Fitting a Nanobody to an Alba-like Domain from Ogataea

A binder for this site had to cover nonpolar side chains on a helix and neighboring strands while accommodating the amides, charges and exposed backbone among them. Burying greasy surface is generally favorable, but burying a polar group without a partner is costly. The target was a DNA/RNA-binding, Alba-like domain-containing protein from Ogataea, and the binder was a nanobody. All structures and outcomes here were computed; none came from measurement.

Target sequence: MDEAVLKHLQRVPNLEQVVVRKNDGIKEKLDVLLSKCEQTPANIVLMAENEGIQKLLTIVEIMKRKHPTHQQFNKLTYREKSREASGPQDELRLQKPIKMPILYIYLHIGTDDSKTIDMDELKSQLADADWSCQSSSN

Starting nanobody: QVQLQESGGGLVQPGGSLRLSCAASGSISSIDIMGWYRQVPGKERELVATIFSNGNTYFADSARGRFTISRGNAKNTVYLQMNNLKPEDTAVYYCWSFSVRSGVGITWGQGTQVTVSS

This is the structural model for those sequences.
């Protein structure tokens, strides 16, 4: 995961980092993630690139159904990737940088009765860093 | 809020083609991702295709080479062109959208039935 993005969450205790890849099994990945939620509050940052983003979204929606008490923060970024083009024939092509989408989702799951996190302060810091808090409305 | 409406489903013969449409309305200016899932009764939903606001597209292996996904003019409509349809493509097809902005997350359509049968 991008170190600069993780710094936004550096004050979150026991932060679990999970990458969701195109080829991951949804059930297998979900089982691992749910085991991390057995002790609440659970703090998980998930990341996916390109085709993995759809799988990430599917997994997160399933997790939220299993854990109605949650907060979700989203950050969509893009990484520029140069086209691999060299030689004279590539001069005739449109030379456009490929932007690879990268989605970060931070989930806070469960109640924090011990107030290990100042959630209002965290929300403000995340908003300043272009994270968006997702509404809990259905 | 975003509302999604699918259309274009129906009955088609194997080898035939269908074009599904998904029209988004409401607070659509912040939609970052749109796509299609399908569900066969008794099975989990399966990813079909996705399109991002930057134009990138992605397909499930079962759809690659046979399906295409595109956006309409004002970026509030998404099309799924399905060619060389097979009986295993029979399912309810759901449009979905995702926005990273506050107050709008993932939204699902109501679904449209596609049936591929001789």
């Amino acid at each position: 995961m991008d170190e600069a993005v993780l710094k936004h969450l550096q004050r979150v205790p026991n932060l679990e980092q999970v990458v969701v890849r195109k080829n991951d099994g949804i059930k297998e990945k979900l089982d691992v993630l749910l085991s991390k939620c057995e002790q609440t509050p659970a703090n998980i940052v998930l990341m996916a690139e390109n085709e993995g983003i759809q799988k990430l979204l599917t997994i997160v929606e399933i997790m939220k159904r299993k854990h109605p008490t949650h907060q979700q923060f989203n950050k969509l970024t893009y990484r520029e990737k140069s086209r691999e083009a060299s030689g004279p024939q590539d001069e005739l092509r449109l030379q456009k940088p490929i932007k690879m989408p990268i989605l970060y989702i931070y989930l806070h799951i469960g109640t924090d009765d011990s107030k290990t996190i100042d959630m209002d302060e965290l929300k403000s810091q995340l908003a300043d860093a272009d994270w968006s808090c997702q509404s809990s409305s259905n | 809020q975003v509302q999604l409406q699918e259309s274009g489903g129906g009955l088609v013969q194997p080898g035939g083609s269908l074009r599904l449409s998904c029209a988004a309305s409401g607070s659509i200016s912040s939609i970052d991702i749109m796509g299609w899932y399908r569900q066969v009764p008794g099975k989990e939903r399966e990813l079909v295709a996705t399109i991002f606001s930057n134009g990138n597209t992605y397909f499930a292996d079962s759809a690659r080479g046979r399906f295409t996904i595109s956006r309409g003019n004002a970026k509030n409509t998404v099309y799924l062109q399905m060619n060389n349809l097979k009986p295993e493509d029979t399912a309810v097809y759901y449009c979905w959208s995702f926005s990273v902005r506050s107050g709008v997350g993932i939204t699902w359509g109501q679904g449209t039935q596609v049936t591929v049968s001789s």

Numbering runs sequentially along each chain, without an antibody scheme. Replacements always refer to the nanobody. Each candidate was built from, and compared with, the best design so far, called the incumbent.

1. The first candidate combined Y58F in CDR2 with S102V and G103P in CDR3. Y58 had packed against target loop residues N50 and E51 and hydrogen-bonded to N50; the other two had made little contact. Introducing the three lowered predicted binding, and the starting design stayed. F58 retained only packing on target N50. The missing hydroxyl or a stiffer CDR3 could have contributed, but their effects could not be separated.

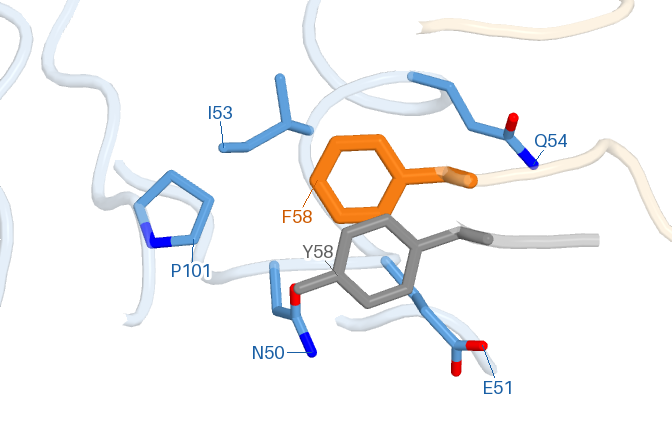
Y58F beside target N50, E51 and Q54, with the old side chain gray, the new one orange and target residues blue. In every panel, a dashed line is a polar contact in that particular model; the text counts only contacts that most of the models share.

2. T50V, F52L and Y58N all altered CDR2. T50 had hydrogen-bonded to Q54 on the target helix, F52 had packed against target I53 and P101, and Y58 had met target N50 and E51. Carrying these replacements, the modelled complex appeared far less stable than the incumbent. No reliable binding arrangement emerged. Removing a hydroxyl and two aromatic rings together may have stripped away too much support.

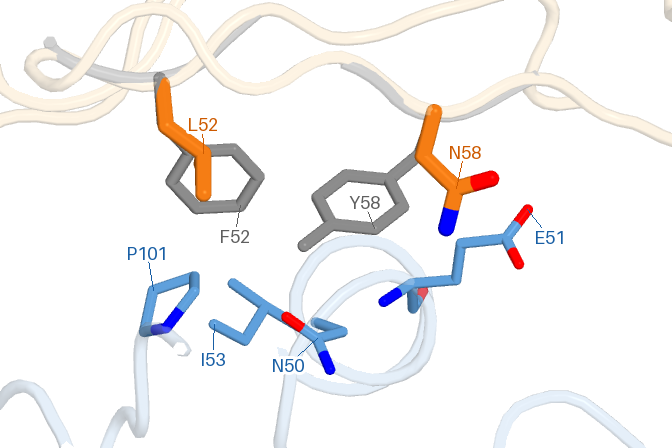
Y58N and F52L laid onto the starting pose, near target N50, E51, I53 and P101.

3. T50R and Y58H revisited the contacts with target Q54, N50 and E51, while F98L replaced a CDR3 ring lying against target L57, N74 and L103. The prediction ranked this candidate far below the incumbent, and its placement was uncertain. A long, charged arginine might fit poorly where threonine had sat, although no single replacement could be blamed.

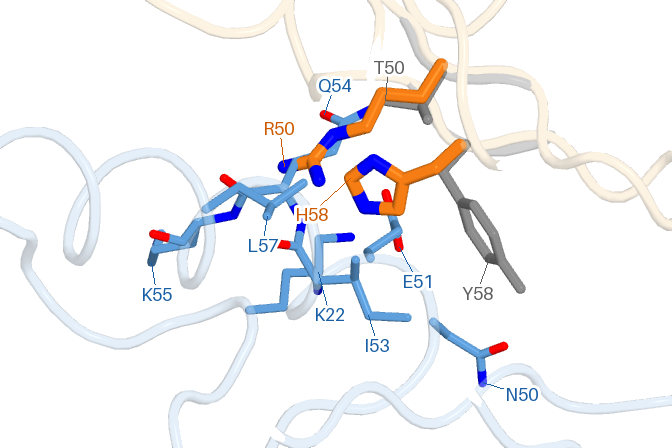
Y58H and T50R laid onto the starting pose, near target N50, E51, Q54 and L57.

4. I33T, F52Y and F59Q came next. I33 in CDR1 had grazed target I53 and L57, F52 had rested on target I53 and P101, and F59 had lacked a steady partner. When these were applied, predicted binding weakened greatly, again without a dependable pose. All three added polarity, which may have disturbed the interface or the nanobody's own packing.

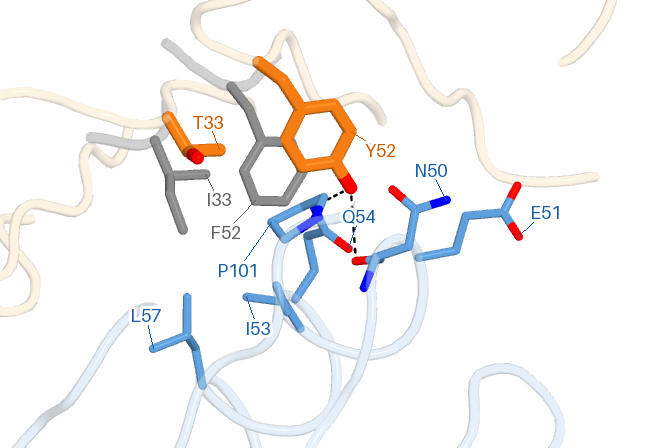
F52Y and I33T near target I53, L57 and P101.

5. N56W replaced a CDR2 asparagine that had hydrogen-bonded to the backbone of target K99. Introducing it raised predicted binding greatly, and the candidate became the incumbent. W56 spread across target N50, I98, K99, M100 and P101 and hydrogen-bonded to N50, while Y58 lost its own bond to that residue. Nonpolar coverage of this stretch probably outweighed the bonds surrendered.

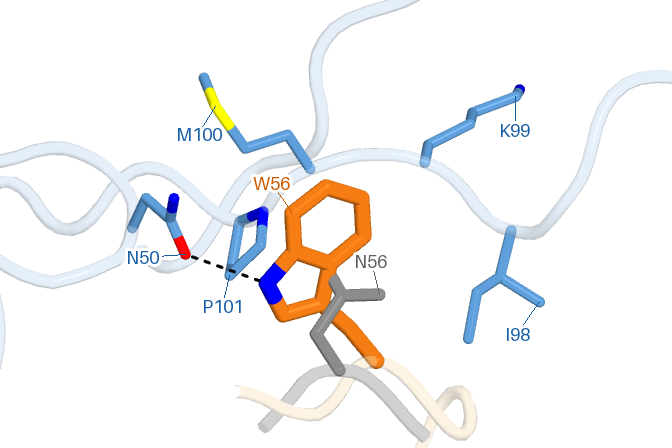
N56W with target N50, I98, K99, M100 and P101.

6. G103D placed an acid in CDR3, where glycine had only brushed target Q134 and S135. With it, the modelled complex appeared less stable than the incumbent. D103 found no firmer contact, and nanobody V100 lost its packing on target L76. An unpartnered charge may have been a liability, though the contacts offered no clear explanation.

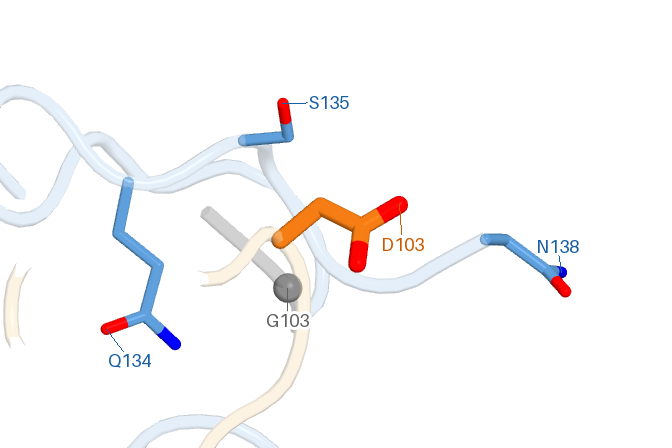
G103D near target Q134, S135 and N138.

7. R101Y replaced a CDR3 arginine that had scarcely reached target S132. The computed result was about equivalent to the incumbent, which was retained. Y101 packed on target L76 and hydrogen-bonded to its backbone, and CDR3 gained bonds to target S132 and S135 while losing one to target N74. The added contacts brought no evident net benefit.

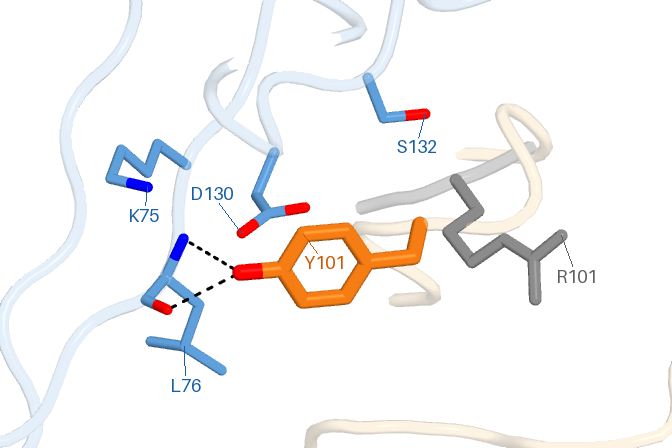
R101Y near target K75, L76, D130 and S132.

8. Y58W was combined with G105S and I106S in CDR3. Y58 had by then contacted target N50, E51 and Q54; G105 had been marginal, and I106 had packed on target helix residues L57 and E61. With these applied, predicted binding weakened sharply, leaving the incumbent in place. S105 gained a hydrogen bond to target Q134, but S106 lost most of the helix contact, W58 left target N50, and W56 lost target I98, K99 and M100. Crowding between the tryptophans and the loss of isoleucine were both plausible causes.

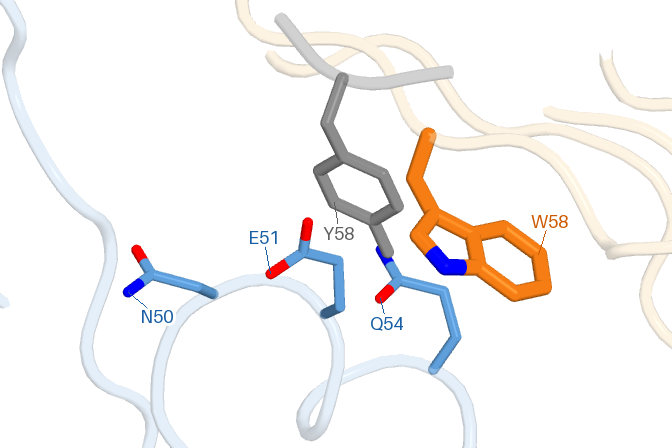
Y58W beside target N50, E51 and Q54.

9. This candidate carried N54W, F98W and G103T. N54 in CDR2 had touched target Y78 and hydrogen-bonded to the target K99 backbone, F98 had packed on target L57, and G103 had skimmed the target's terminal loop. Introducing them raised predicted binding, and all three were carried forward. W54 kept a bond to that backbone and covered target L76, K99 and P101; W98 reached target L57, N74 and L103; T103 remained peripheral. The larger rings probably covered the strands better, but neither was tested alone.

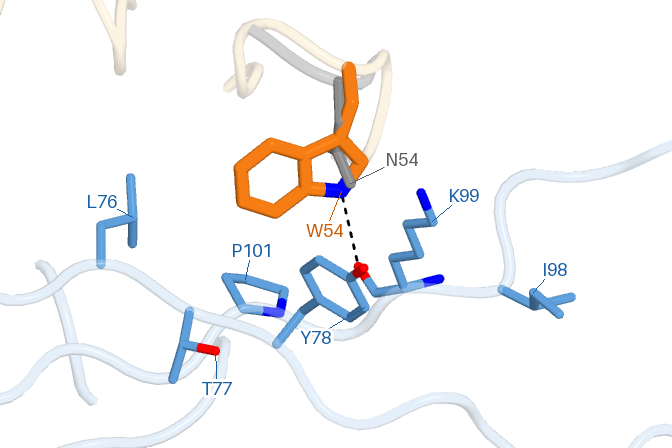
N54W among target L76, Y78, K99 and P101.

10. S102G removed a CDR3 side chain at a position with a backbone hydrogen bond to target Q134. The modelled complex appeared about as stable as the incumbent, so serine stayed. The bond disappeared, while V100 regained packing on target L76. Either the two changes offset each other or the bond was worth little.

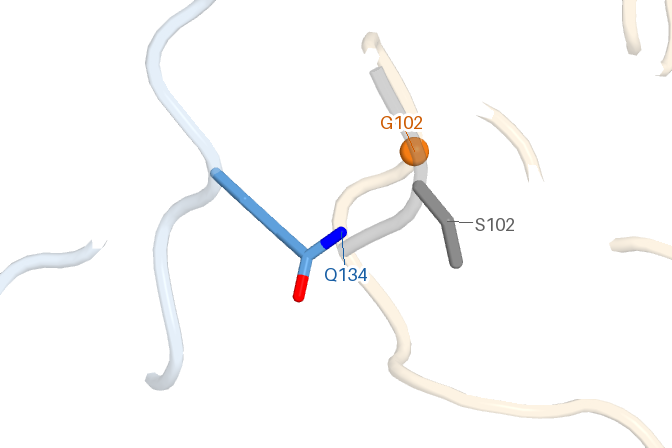
S102G beside target Q134.

11. Y58I replaced the tyrosine that had packed on target N50, E51 and Q54 and bonded to the N50 backbone. The prediction placed this candidate above the incumbent, which it succeeded. I58 lost the hydrogen bond but kept all three packing partners and added target I53. Elsewhere, framework E44 gained packing on target I62 and a salt bridge to target R65, and I33 reached target L76, although CDR3 gave up some contacts. A compact, branched side chain apparently let the nanobody sit more closely against the helix.

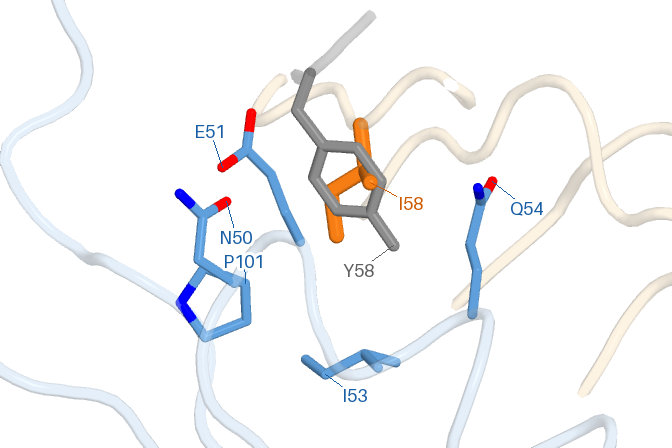
Y58I among target N50, E51, I53 and Q54.

12. W56P exchanged the tryptophan spanning target N50, K99, M100 and P101 for a small ring. When it was applied, predicted binding persisted about unchanged, and W56 was kept. P56 packed only on target P101, and I58 lost target I53. The contacts did not explain this tolerance. Nonpolar contact with P101 may have sufficed with W54 now present, or proline may have steadied the loop.

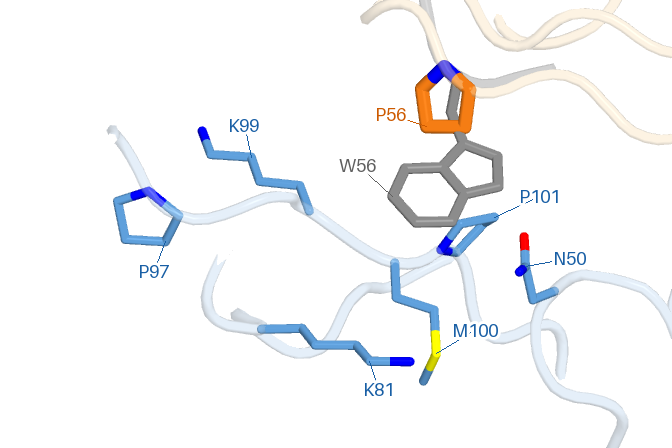
W56P near target N50, K99, M100 and P101.

13. F52E put a carboxylate in place of the ring lying against target I53, L76 and P101. Introducing it lowered predicted binding greatly, and it was discarded. The pose shifted: E52 left all three partners and hydrogen-bonded to target Y78, while E44 lost target I62 and R65. The likely cause was the cost of holding a charge against a nonpolar patch.

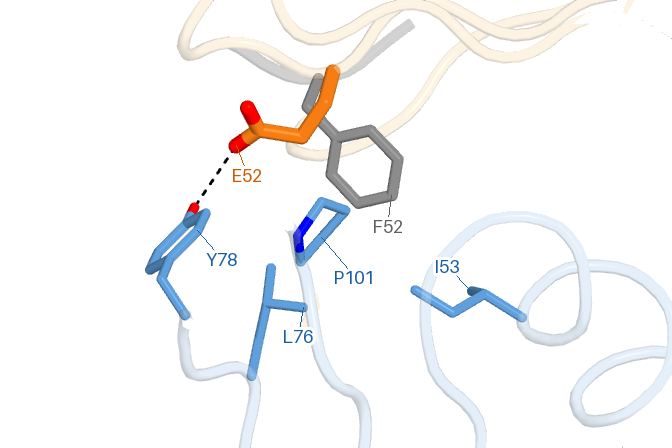
F52E with target I53, L76, Y78 and P101.

14. T103N altered a residue whose backbone had by then paired with that of target S135. Carrying it, the modelled complex appeared as stable as the incumbent, and threonine remained. The backbone hydrogen bond survived, suggesting that either small, neutral polar side chain could support it.

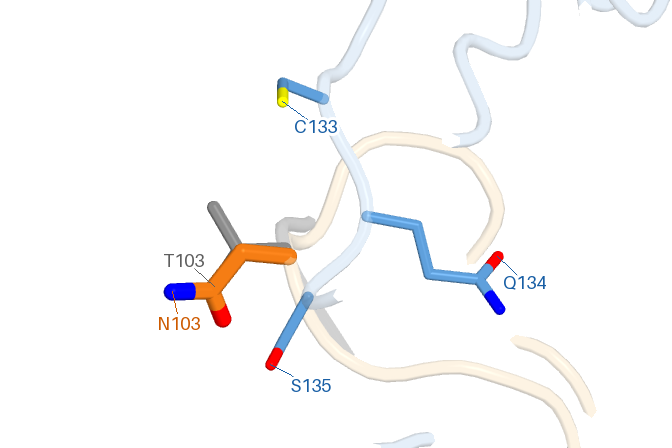
T103N beside target C133, Q134 and S135.

15. W56P returned alongside I58G and T103F. W56 had covered target N50 and K99 through P101, I58 had packed on target N50, E51, I53 and Q54, and T103 had bonded to target S135. The computed result fell far below the incumbent. P56 held only target P101, G58 made little contact, and F103 lost the backbone bond. Since W56P alone had been tolerated, suspicion fell on the other replacements or the combination, especially the space left empty at position 58.

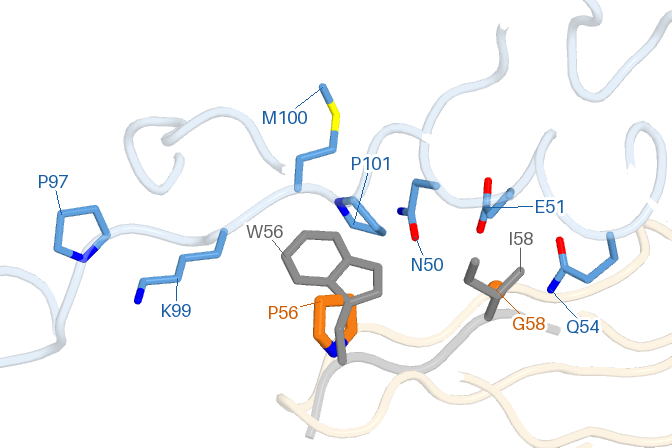
W56P and I58G near target N50, E51, Q54 and P101.

16. I58V shortened by one carbon the side chain touching target N50, E51, I53 and Q54. With it applied, predicted binding weakened, and isoleucine was retained. V58 kept target N50 and E51 but missed I53 and Q54, and E44 lost its helix contacts despite some gains in CDR3. Valine was apparently too short to bridge the target's loop and helix.

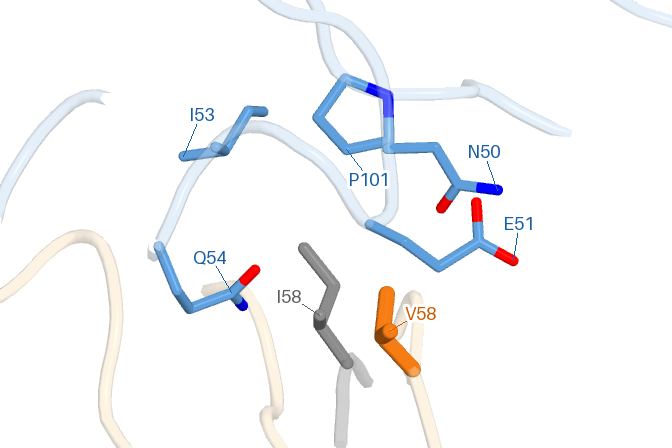
I58V among target N50, E51, I53 and Q54.

The best design overall was candidate 11, carrying N54W, N56W, Y58I, F98W and G103T. It had a confidently modelled interface and was predicted to bind far better than the start.

Final nanobody: QVQLQESGGGLVQPGGSLRLSCAASGSISSIDIMGWYRQVPGKERELVATIFSWGWTIFADSARGRFTISRGNAKNTVYLQMNNLKPEDTAVYYCWSWSVRSTVGITWGQGTQVTVSS

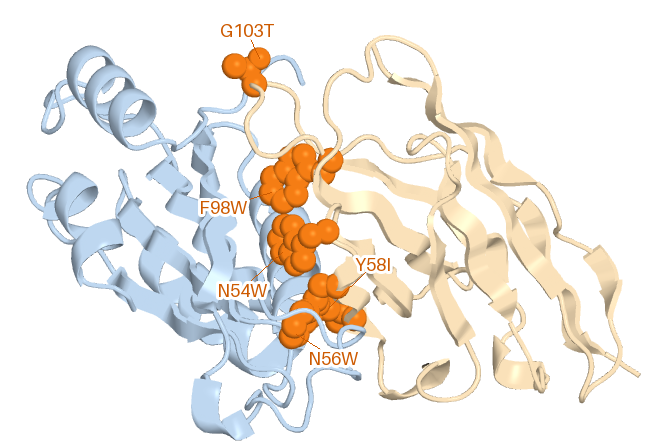
The final complex, with the target pale blue, the nanobody pale orange and side chains differing from the start shown as orange spheres.

The predictions favored a largely nonpolar CDR2 against this target: phenylalanine at 52 over target I53, L76 and P101, and isoleucine at 58, in preference to tyrosine or valine, reaching target I53 and Q54. At 56, tryptophan beside target P101 outperformed asparagine, and proline later served about as well. Tryptophans at 54 and 98 covered the target strands, although their support came from a joint change. Polar anchors in the final model included T50 with target Q54 and E44 with target R65, neither tested in isolation. Positions 101 to 103 tolerated some variation but showed no gain from any single replacement. The predictions argued against acids at 52 or 103, against shortening isoleucine 58, and against removing several packing side chains at once.